Student: The binder covers a surface where exposed hydrophobic side chains lie beside several arginines and a lysine, on a Par3/HAL N-terminal domain-containing protein from Platyhelminthes.

The target sequence is MKLTVCFGDTKVVVPCGSGDISVRNLAFNSLKRVRNTLPKLGPHDRVVVHSVTIARDGGILDWDDLVRDVLDDRELVLSILVDIIFVVTFQC

The starting design, an 86-residue minibinder, is SIQDLLDNANTVDAQKKALDKFLKEFEKYKKAGDKNAAMEYIEAIAVVGGQLKMFPADDPKVIELKKRVETFMKTKAKAYMKKINN

Folding the sequences together gives this model.
Amino acid sequence: MKLTVCFGDTKVVVPCGSGDISVRNLAFNSLKRVRNTLPKLGPHDRVVVHSVTIARDGGILDWDDLVRDVLDDRELVLSILVDIIFVVTFQC
Amino acid sequence: SIQDLLDNANTVDAQKKALDKFLKEFEKYKKAGDKNAAMEYIEAIAVVGGQLKMFPADDPKVIELKKRVETFMKTKAKAYMKKINN
Repeated sequence: MKLTVCFGDTKVVVPCGSGDISVRNLAFNSLKRVRNTLPKLGPHDRVVVHSVTIARDGGILDWDDLVRDVLDDRELVLSILVDIIFVVTFQC
Repeated sequence: SIQDLLDNANTVDAQKKALDKFLKEFEKYKKAGDKNAAMEYIEAIAVVGGQLKMFPADDPKVIELKKRVETFMKTKAKAYMKKINN
């Protein structure tokens, strides 16, 4: 199976094999793919994935769910990024 | 590189290894007087703090790592940023 992961206006197709990867691993893998293709997300952009949601209904995915259990093949998902410096500082 | 460690930290143990390295490198560059490098490692440690939210909140290792990041930010990072900001 494969998914289209959106980081704002940027879309990346992510092959997931049988979908036996966690939503957490999807988030790490997709962000790494985007950095390799987008100069504005270079190694100095300090962002983290805040959440992954299903585009068609806005459902928030659990990090530990398997992709095959919660997503259909060729589904569109949203990966929400945050600039982490100020979020971590304020929470401390 | 910093970003390679952060991008590949998809397990709790990888987060711990990254944090341990970033803390060590911060002290190294602080001692060397390299403000830009020391600040990059403060930022990297902050990213570890944010990425830990992607891991089970009830895992004792995750709880410990979150505390290590928080303590560093409130103590050493705060003191260093105050020192270099005139």

How do they meet?

Tutor: Binder helix 1 faces target K32, R35 and R46, helix 3 runs across target F28, V48, I84 and V88, and helix 4 reaches target C92. All structures and binding effects we discuss are computed, not measured.

Student: Round 1 makes binder mutations A9L, E43D, V47K and E70D. V47 rests on target R46 and I84, and E70 on target C92, while A9 and E43 only graze the surface. My budget covers only improvements. Does this qualify?

Tutor: It doesn't; predicted binding falls sharply. No reliable pose emerges. Lysine may be unwelcome between a positive arginine and a hydrophobic isoleucine, but any of the four mutations could contribute.

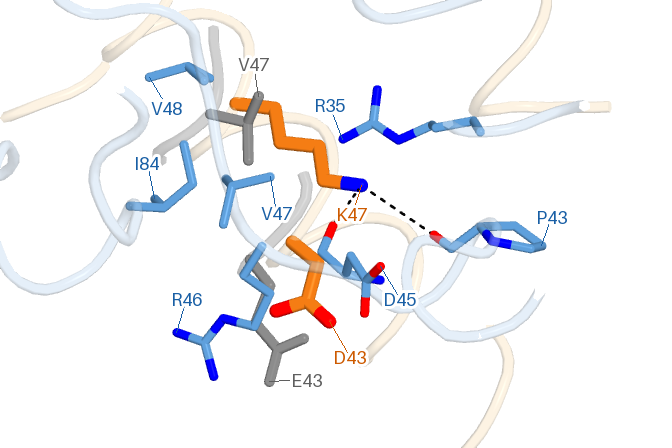
Binder V47K and E43D near target R46 and I84, with old side chains gray, new ones orange and target residues blue. In every panel, a dashed line is a polar contact in that particular model; the text counts only contacts that most of the models share.

Student: Round 2 returns to the start with V47A and G50M. Binder V47 contacts target R46 and I84, and G50 hardly reaches target V48 and I84. How does it stack up?

Tutor: Ahead in the predictions, so it becomes the current lead. A47 keeps target I84, while M50 settles against target V48, V82, I84 and V87. Methionine probably fills hydrophobic space that glycine leaves empty, though alanine may help too.

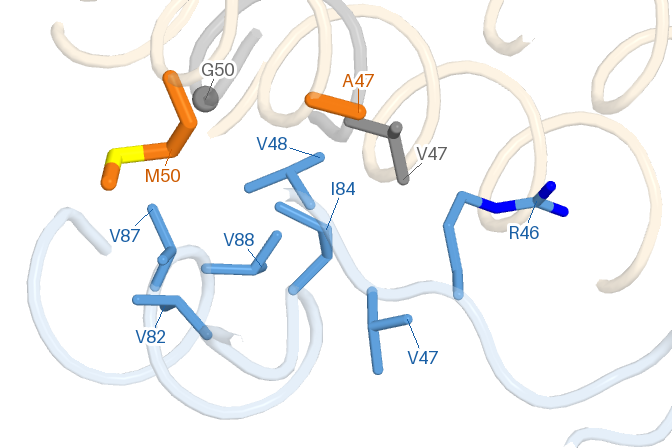
Binder G50M and V47A with target V48, V82, I84 and V87.

Student: Round 3 tries I42T, E43I, F55M and P56A. I42 touches target V88, E43 target I84, and F55 target R24 and F28, while P56 is peripheral. Does the binder attach better?

Tutor: No, it is predicted to attach far less well. T42 loses target V88, although I43 adds target I85 and M55 keeps both partners. Giving up a hydrophobic side chain and an aromatic ring may outweigh the gains.

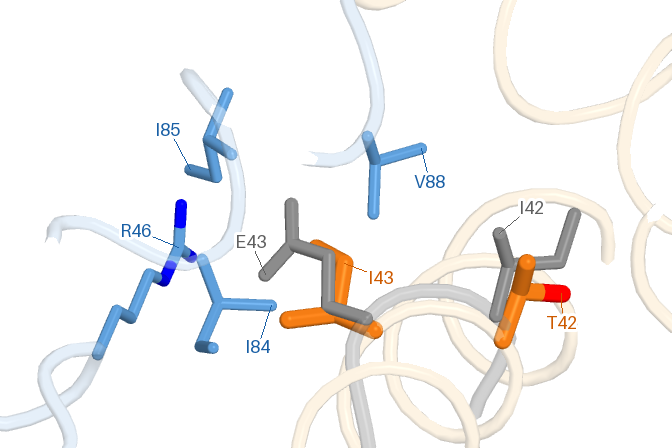
Binder E43I and I42T with target I84, I85 and V88.

Student: Round 4 is M54W with P56D. M54 lies against target F28 and W63, with a backbone hydrogen bond to target R24; P56 grazes target R24 and D64. True or false: binding gets weaker.

Tutor: True, much weaker in the prediction, with no dependable pose. Tryptophan could be too bulky, or aspartate could repel target D64.

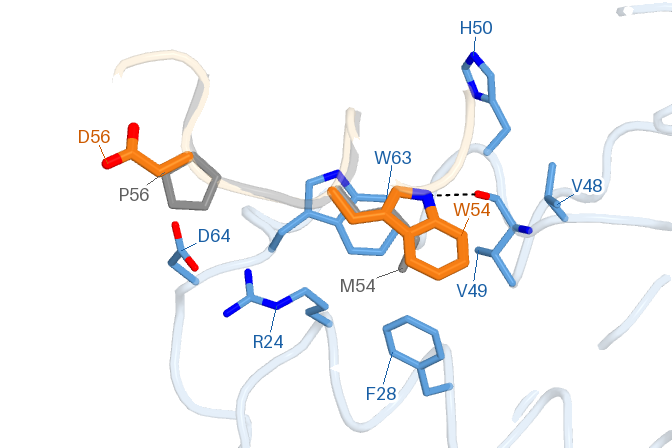
Binder M54W and P56D with target R24, F28, W63 and D64.

Student: Round 5 combines E43R, M50E, K53S and N86Q. E43 meets target I84, M50 covers the hydrophobic patch, K53 brushes target W63, and N86 has no stable partner. Does it qualify as an improvement?

Tutor: It doesn't; predicted binding is flat, so the current lead stays. R43 retains target I84, and E50 keeps target V48, I84 and V87 but loses V82. Glutamate's carbon stem may partly stand in for methionine.

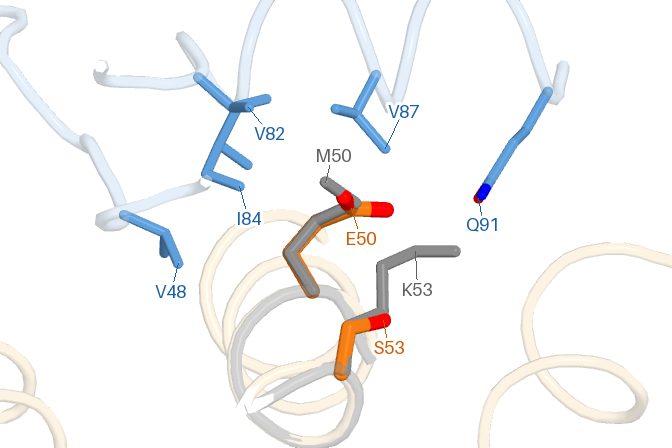
Binder M50E and K53S with target V48, V82, I84 and V87.

Student: Round 6 brings N10Q, E40I, A46Y and F55Y. N10 hydrogen-bonds to target N25, and F55 lies on target R24 and F28; E40 and A46 make only glancing contact. Where does it stand?

Tutor: Far behind the current lead, as modelled. Q10 switches to target N29, Y46 presses on target I84, V87 and V88, and Y55 loses target F28. Binder I42 and M50 also lose contacts, so tyrosine at 46 may crowd its neighbors.

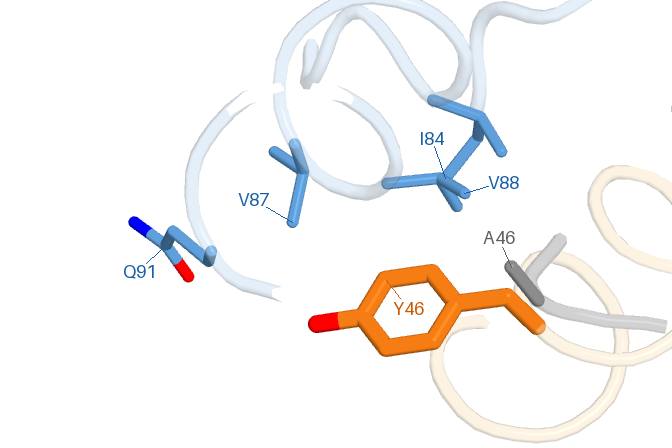
Binder A46Y with target I84, V87, V88 and Q91.

Student: Round 7 has Q3H, N10D, M50K and K61R. Q3 touches target R35 and R46, N10 target N25 and F28, and M50 the hydrophobic patch; K61 has no lasting contact. Is attachment better?

Tutor: No, it is computed to be much worse. H3 gains hydrogen bonds, but D10 loses target N25, and K50 loses target V48 and V82. Lysine may suit that patch poorly, though its effect isn't isolated.

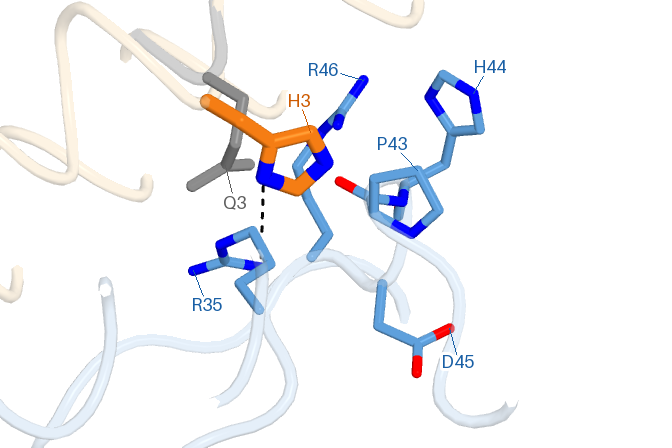
Binder Q3H with target R35, P43 and R46.

Student: Round 8 makes E40G, M54F, F55V and A77N. M54 and F55 both engage target R24 and F28, while E40 skims target R46 and A77 target C92. True or false: this binds less well.

Tutor: True, by a wide predicted margin. Without a trustworthy pose, I can only suspect that reshaping both neighbors spoils the fit around target F28.

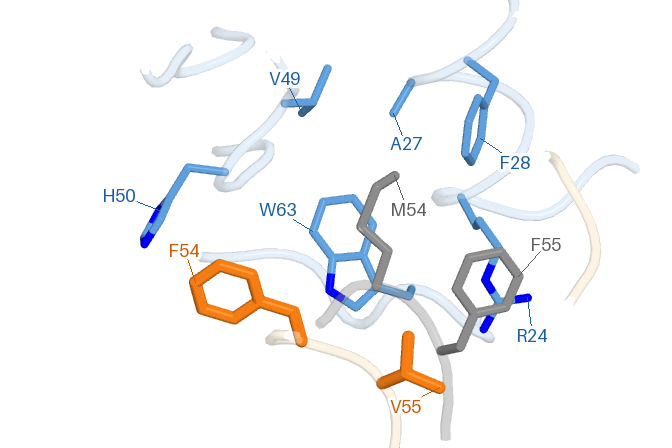
Binder M54F and F55V, overlaid on the earlier pose, with target R24, F28 and W63.

Student: Round 9 pairs E43K with M73T. E43 leans on target I84, and M73 on target V88. Does it earn a place in my budget?

Tutor: No; expected binding goes down. K43 still meets target I84, but binder T73 and I42 both lose target V88. Threonine may be too short, and lysine may sit badly near target R46.

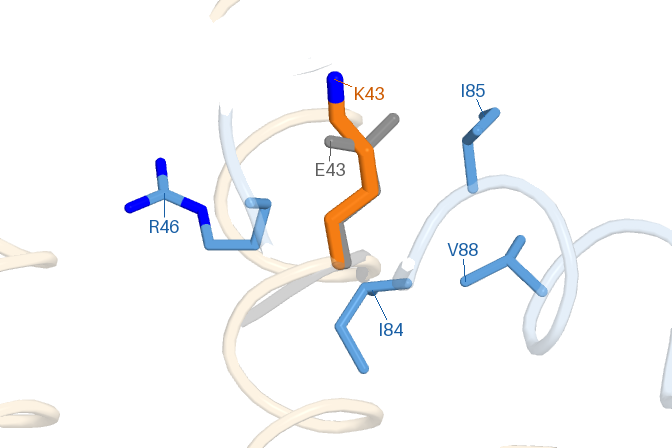
Binder E43K with target R46, I84 and V88.

Student: Round 10 tries Q3N, N10Q, M50E and M81I. Q3 contacts target R35 and R46, N10 target N25 and F28, M50 the hydrophobic patch, and M81 target V88 and C92. How does it compare?

Tutor: It comes out ahead on predicted binding, and all four mutations join the current lead. N3 keeps its partners, Q10 holds target F28 and hydrogen-bonds to target N29, E50 gives up target V82, and I81 keeps only target C92. Glutamine's longer reach may help, but the contacts don't clearly explain the gain.

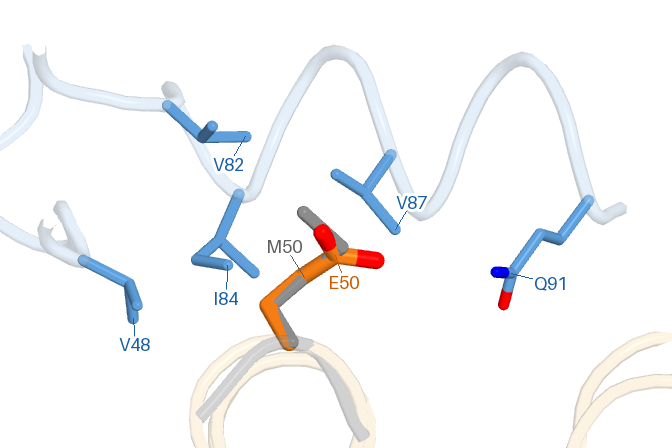
Binder M50E with target V48, V82, I84 and V87.

Student: Round 11 introduces Q15R, E40H, A47S and M54F. A47 sits on target I84, and M54 on target F28 and W63; Q15 and E40 are marginal. Does this attach better?

Tutor: No, far less well by prediction, and no convincing pose forms. A rigid ring may not fit where methionine bends, and polar serine may suit target I84 poorly.

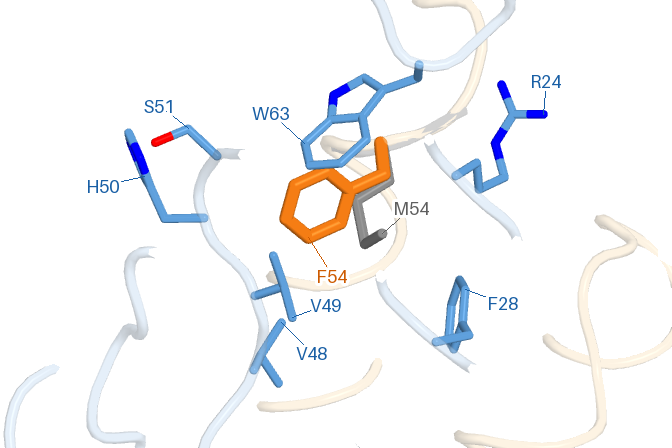
Binder M54F, overlaid on the earlier pose, with target R24, F28 and W63.

Student: Round 12 uses D7N, Q10E, Q51Y and M54F. D7 forms a salt bridge with target R35, while Q10, Q51 and M54 all touch target F28. True or false: binding suffers.

Tutor: True, the computed loss is large, and the pose is uncertain. Every variant replacing M54 so far behaves this way, which suggests methionine matters, although it never changes alone.

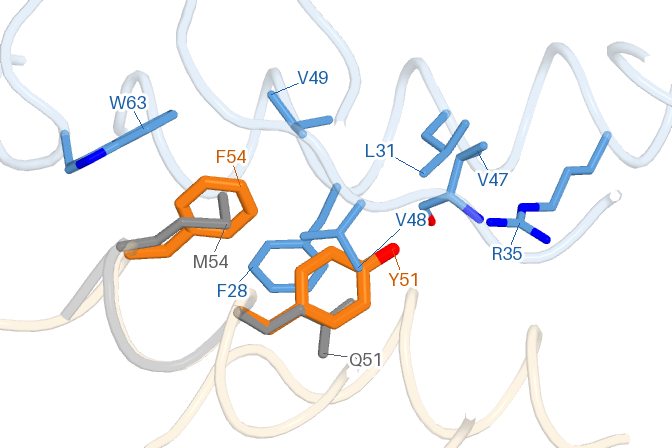
Binder M54F and Q51Y, overlaid on the earlier pose, with target F28, V48 and W63.

Student: Round 13 takes D7N with A77L. D7 bridges to target R35 and lies against target K32, while A77 grazes target C92. Does this qualify?

Tutor: It doesn't; modelled binding drops. N7 keeps target K32 but loses the salt bridge, and binder M73 slips off target V88. The missing negative charge is a plausible cause, though L77 could also disturb helix 4.

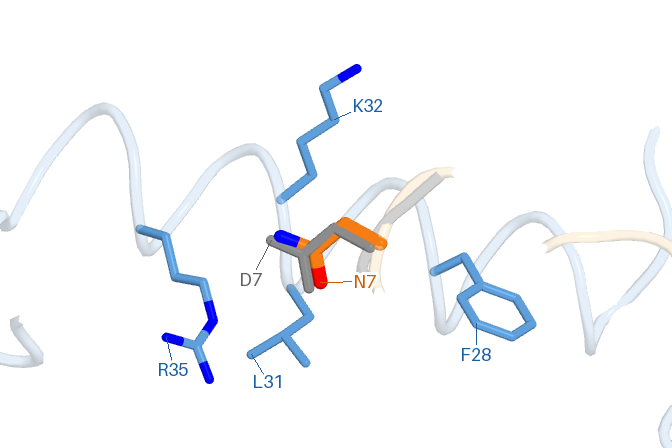
Binder D7N with target K32 and R35.

Student: Round 14 is I2V and Q10E. I2 rests on target R46, and Q10 engages target F28 and N29. How does it stack up?

Tutor: Roughly level in the predictions, so neither is kept. V2 retains target R46, while E10 trades the hydrogen bond for a salt bridge to target K32, apparently an even exchange.

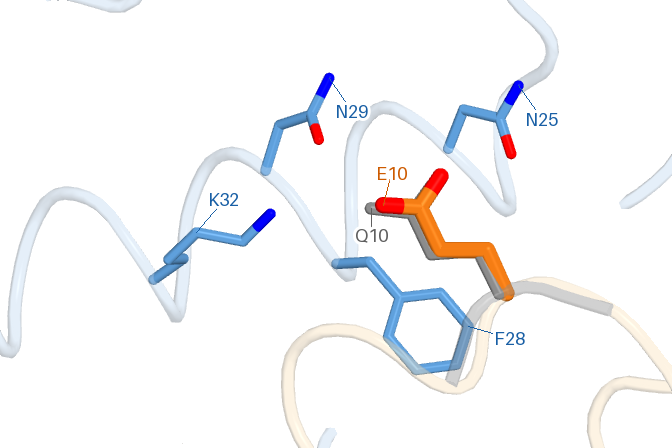
Binder Q10E with target F28, N29 and K32.

Student: Round 15 makes N8E, A9F, K78R and I81E. N8 hydrogen-bonds to target K32 and I81 covers target C92; A9 and K78 touch only lightly. Is attachment improved?

Tutor: No, it is predicted to be far poorer. E8 loses the hydrogen bond despite its complementary charge, and E81 scarcely reaches target C92. Weakening both ends of the interface may explain the fall.

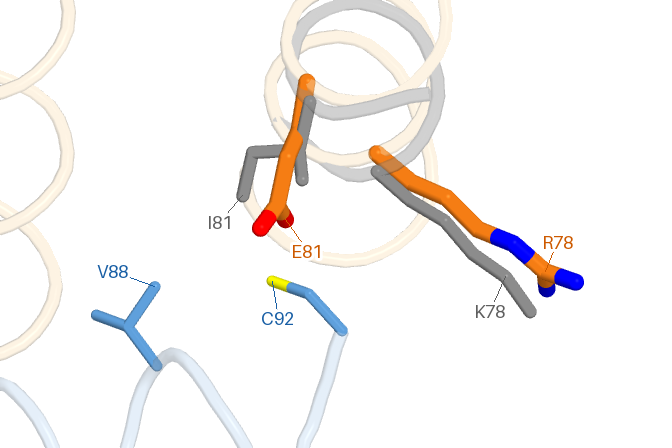
Binder I81E and K78R with target V88 and C92.

Student: Round 16 pairs E40R with E43D. E40 skims target R46, while E43 forms a salt bridge with it and touches target I84. True or false: binding weakens.

Tutor: False; it is expected to bind about as well, and the current lead stands. D43 preserves both contacts, and R40 probably stays too peripheral for its reversed charge to matter.

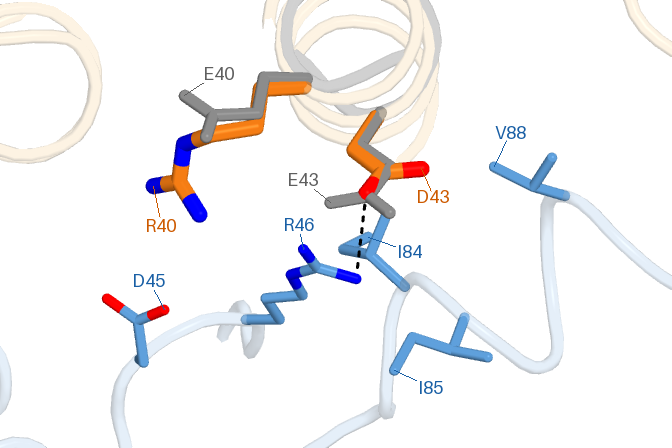
Binder E43D and E40R with target R46 and I84.

Student: Round 17 offers A9L and K78L. A9 brushes target F28, and K78 target C92. Is it worth my budget?

Tutor: No; computed binding is flat. L9 stays marginal, and L78 settles on target C92 while binder E50 loses target V48, perhaps cancelling the gain.

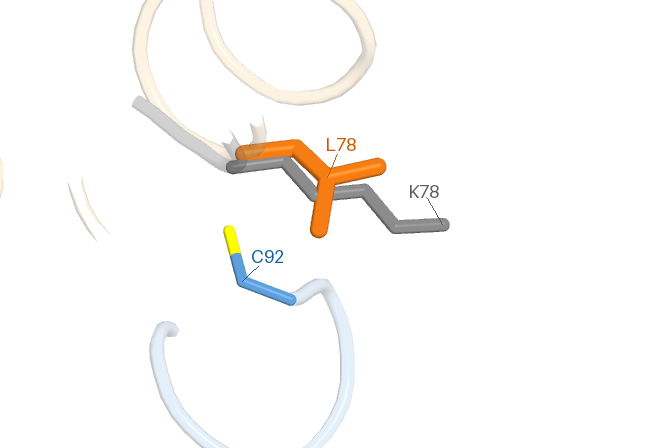
Binder K78L with target C92.

Student: Round 18 tries D7E and A46V. D7 engages target K32 and R35, and A46 hardly reaches target I84, V87 and V88. Where does it land?

Tutor: About level with the current lead, as predicted. E7 keeps the salt bridge, suggesting that charge matters more than length. V46 fits against all three hydrophobic residues, but helix 4 contacts shift, possibly offsetting that.

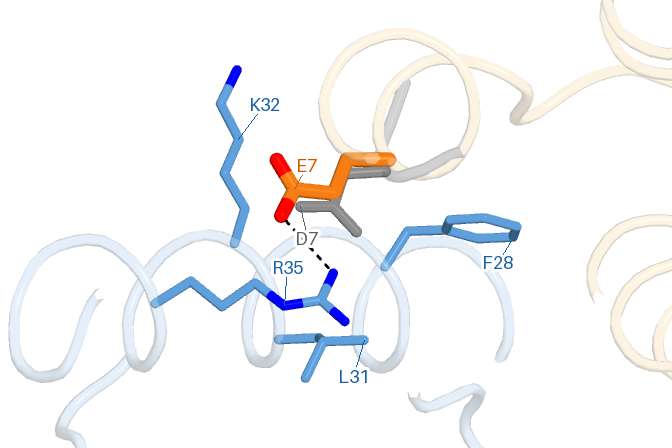
Binder D7E with target K32 and R35.

Student: Which design is best overall, and what does this target want?

Tutor: The round 10 design has the best predicted binding, differing from the start by Q3N, N10Q, V47A, G50E and M81I.

Its sequence is SINDLLDNAQTVDAQKKALDKFLKEFEKYKKAGDKNAAMEYIEAIAAVGEQLKMFPADDPKVIELKKRVETFMKTKAKAYIKKINN

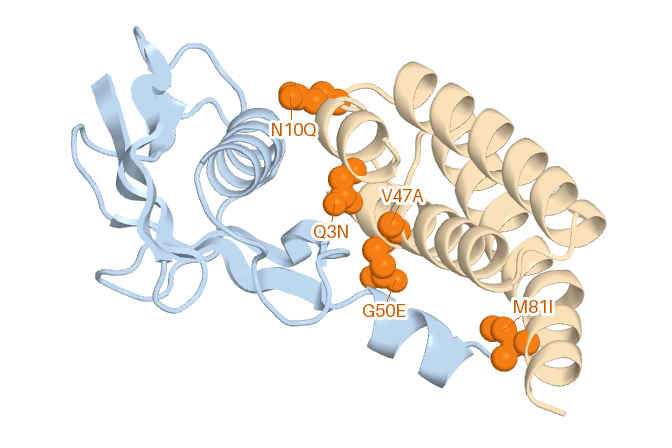
The final complex, with the target pale blue, the binder pale orange and side chains that differ from the start as orange spheres.

Tutor: The predictions favor polar partners for the target's basic residues: an acid at binder position 7 for target R35, N8 for target K32, and an acid at 43 near target R46. Around target F28, they favor keeping binder Q51, M54 and F55, with glutamine or glutamate at 10.

Across the target's hydrophobic patch, they favor a small residue at binder 47 together with a long one at 50, either methionine or glutamate. Hydrophobic binder I42, M73 and I81 cover target V88 and C92.

They disfavor variants with aromatics at binder 46 or 54, lysine at 47 or 50, asparagine at 7, or glutamate at 8 and 81. Since these mutations always come in groups, each preference remains an inference.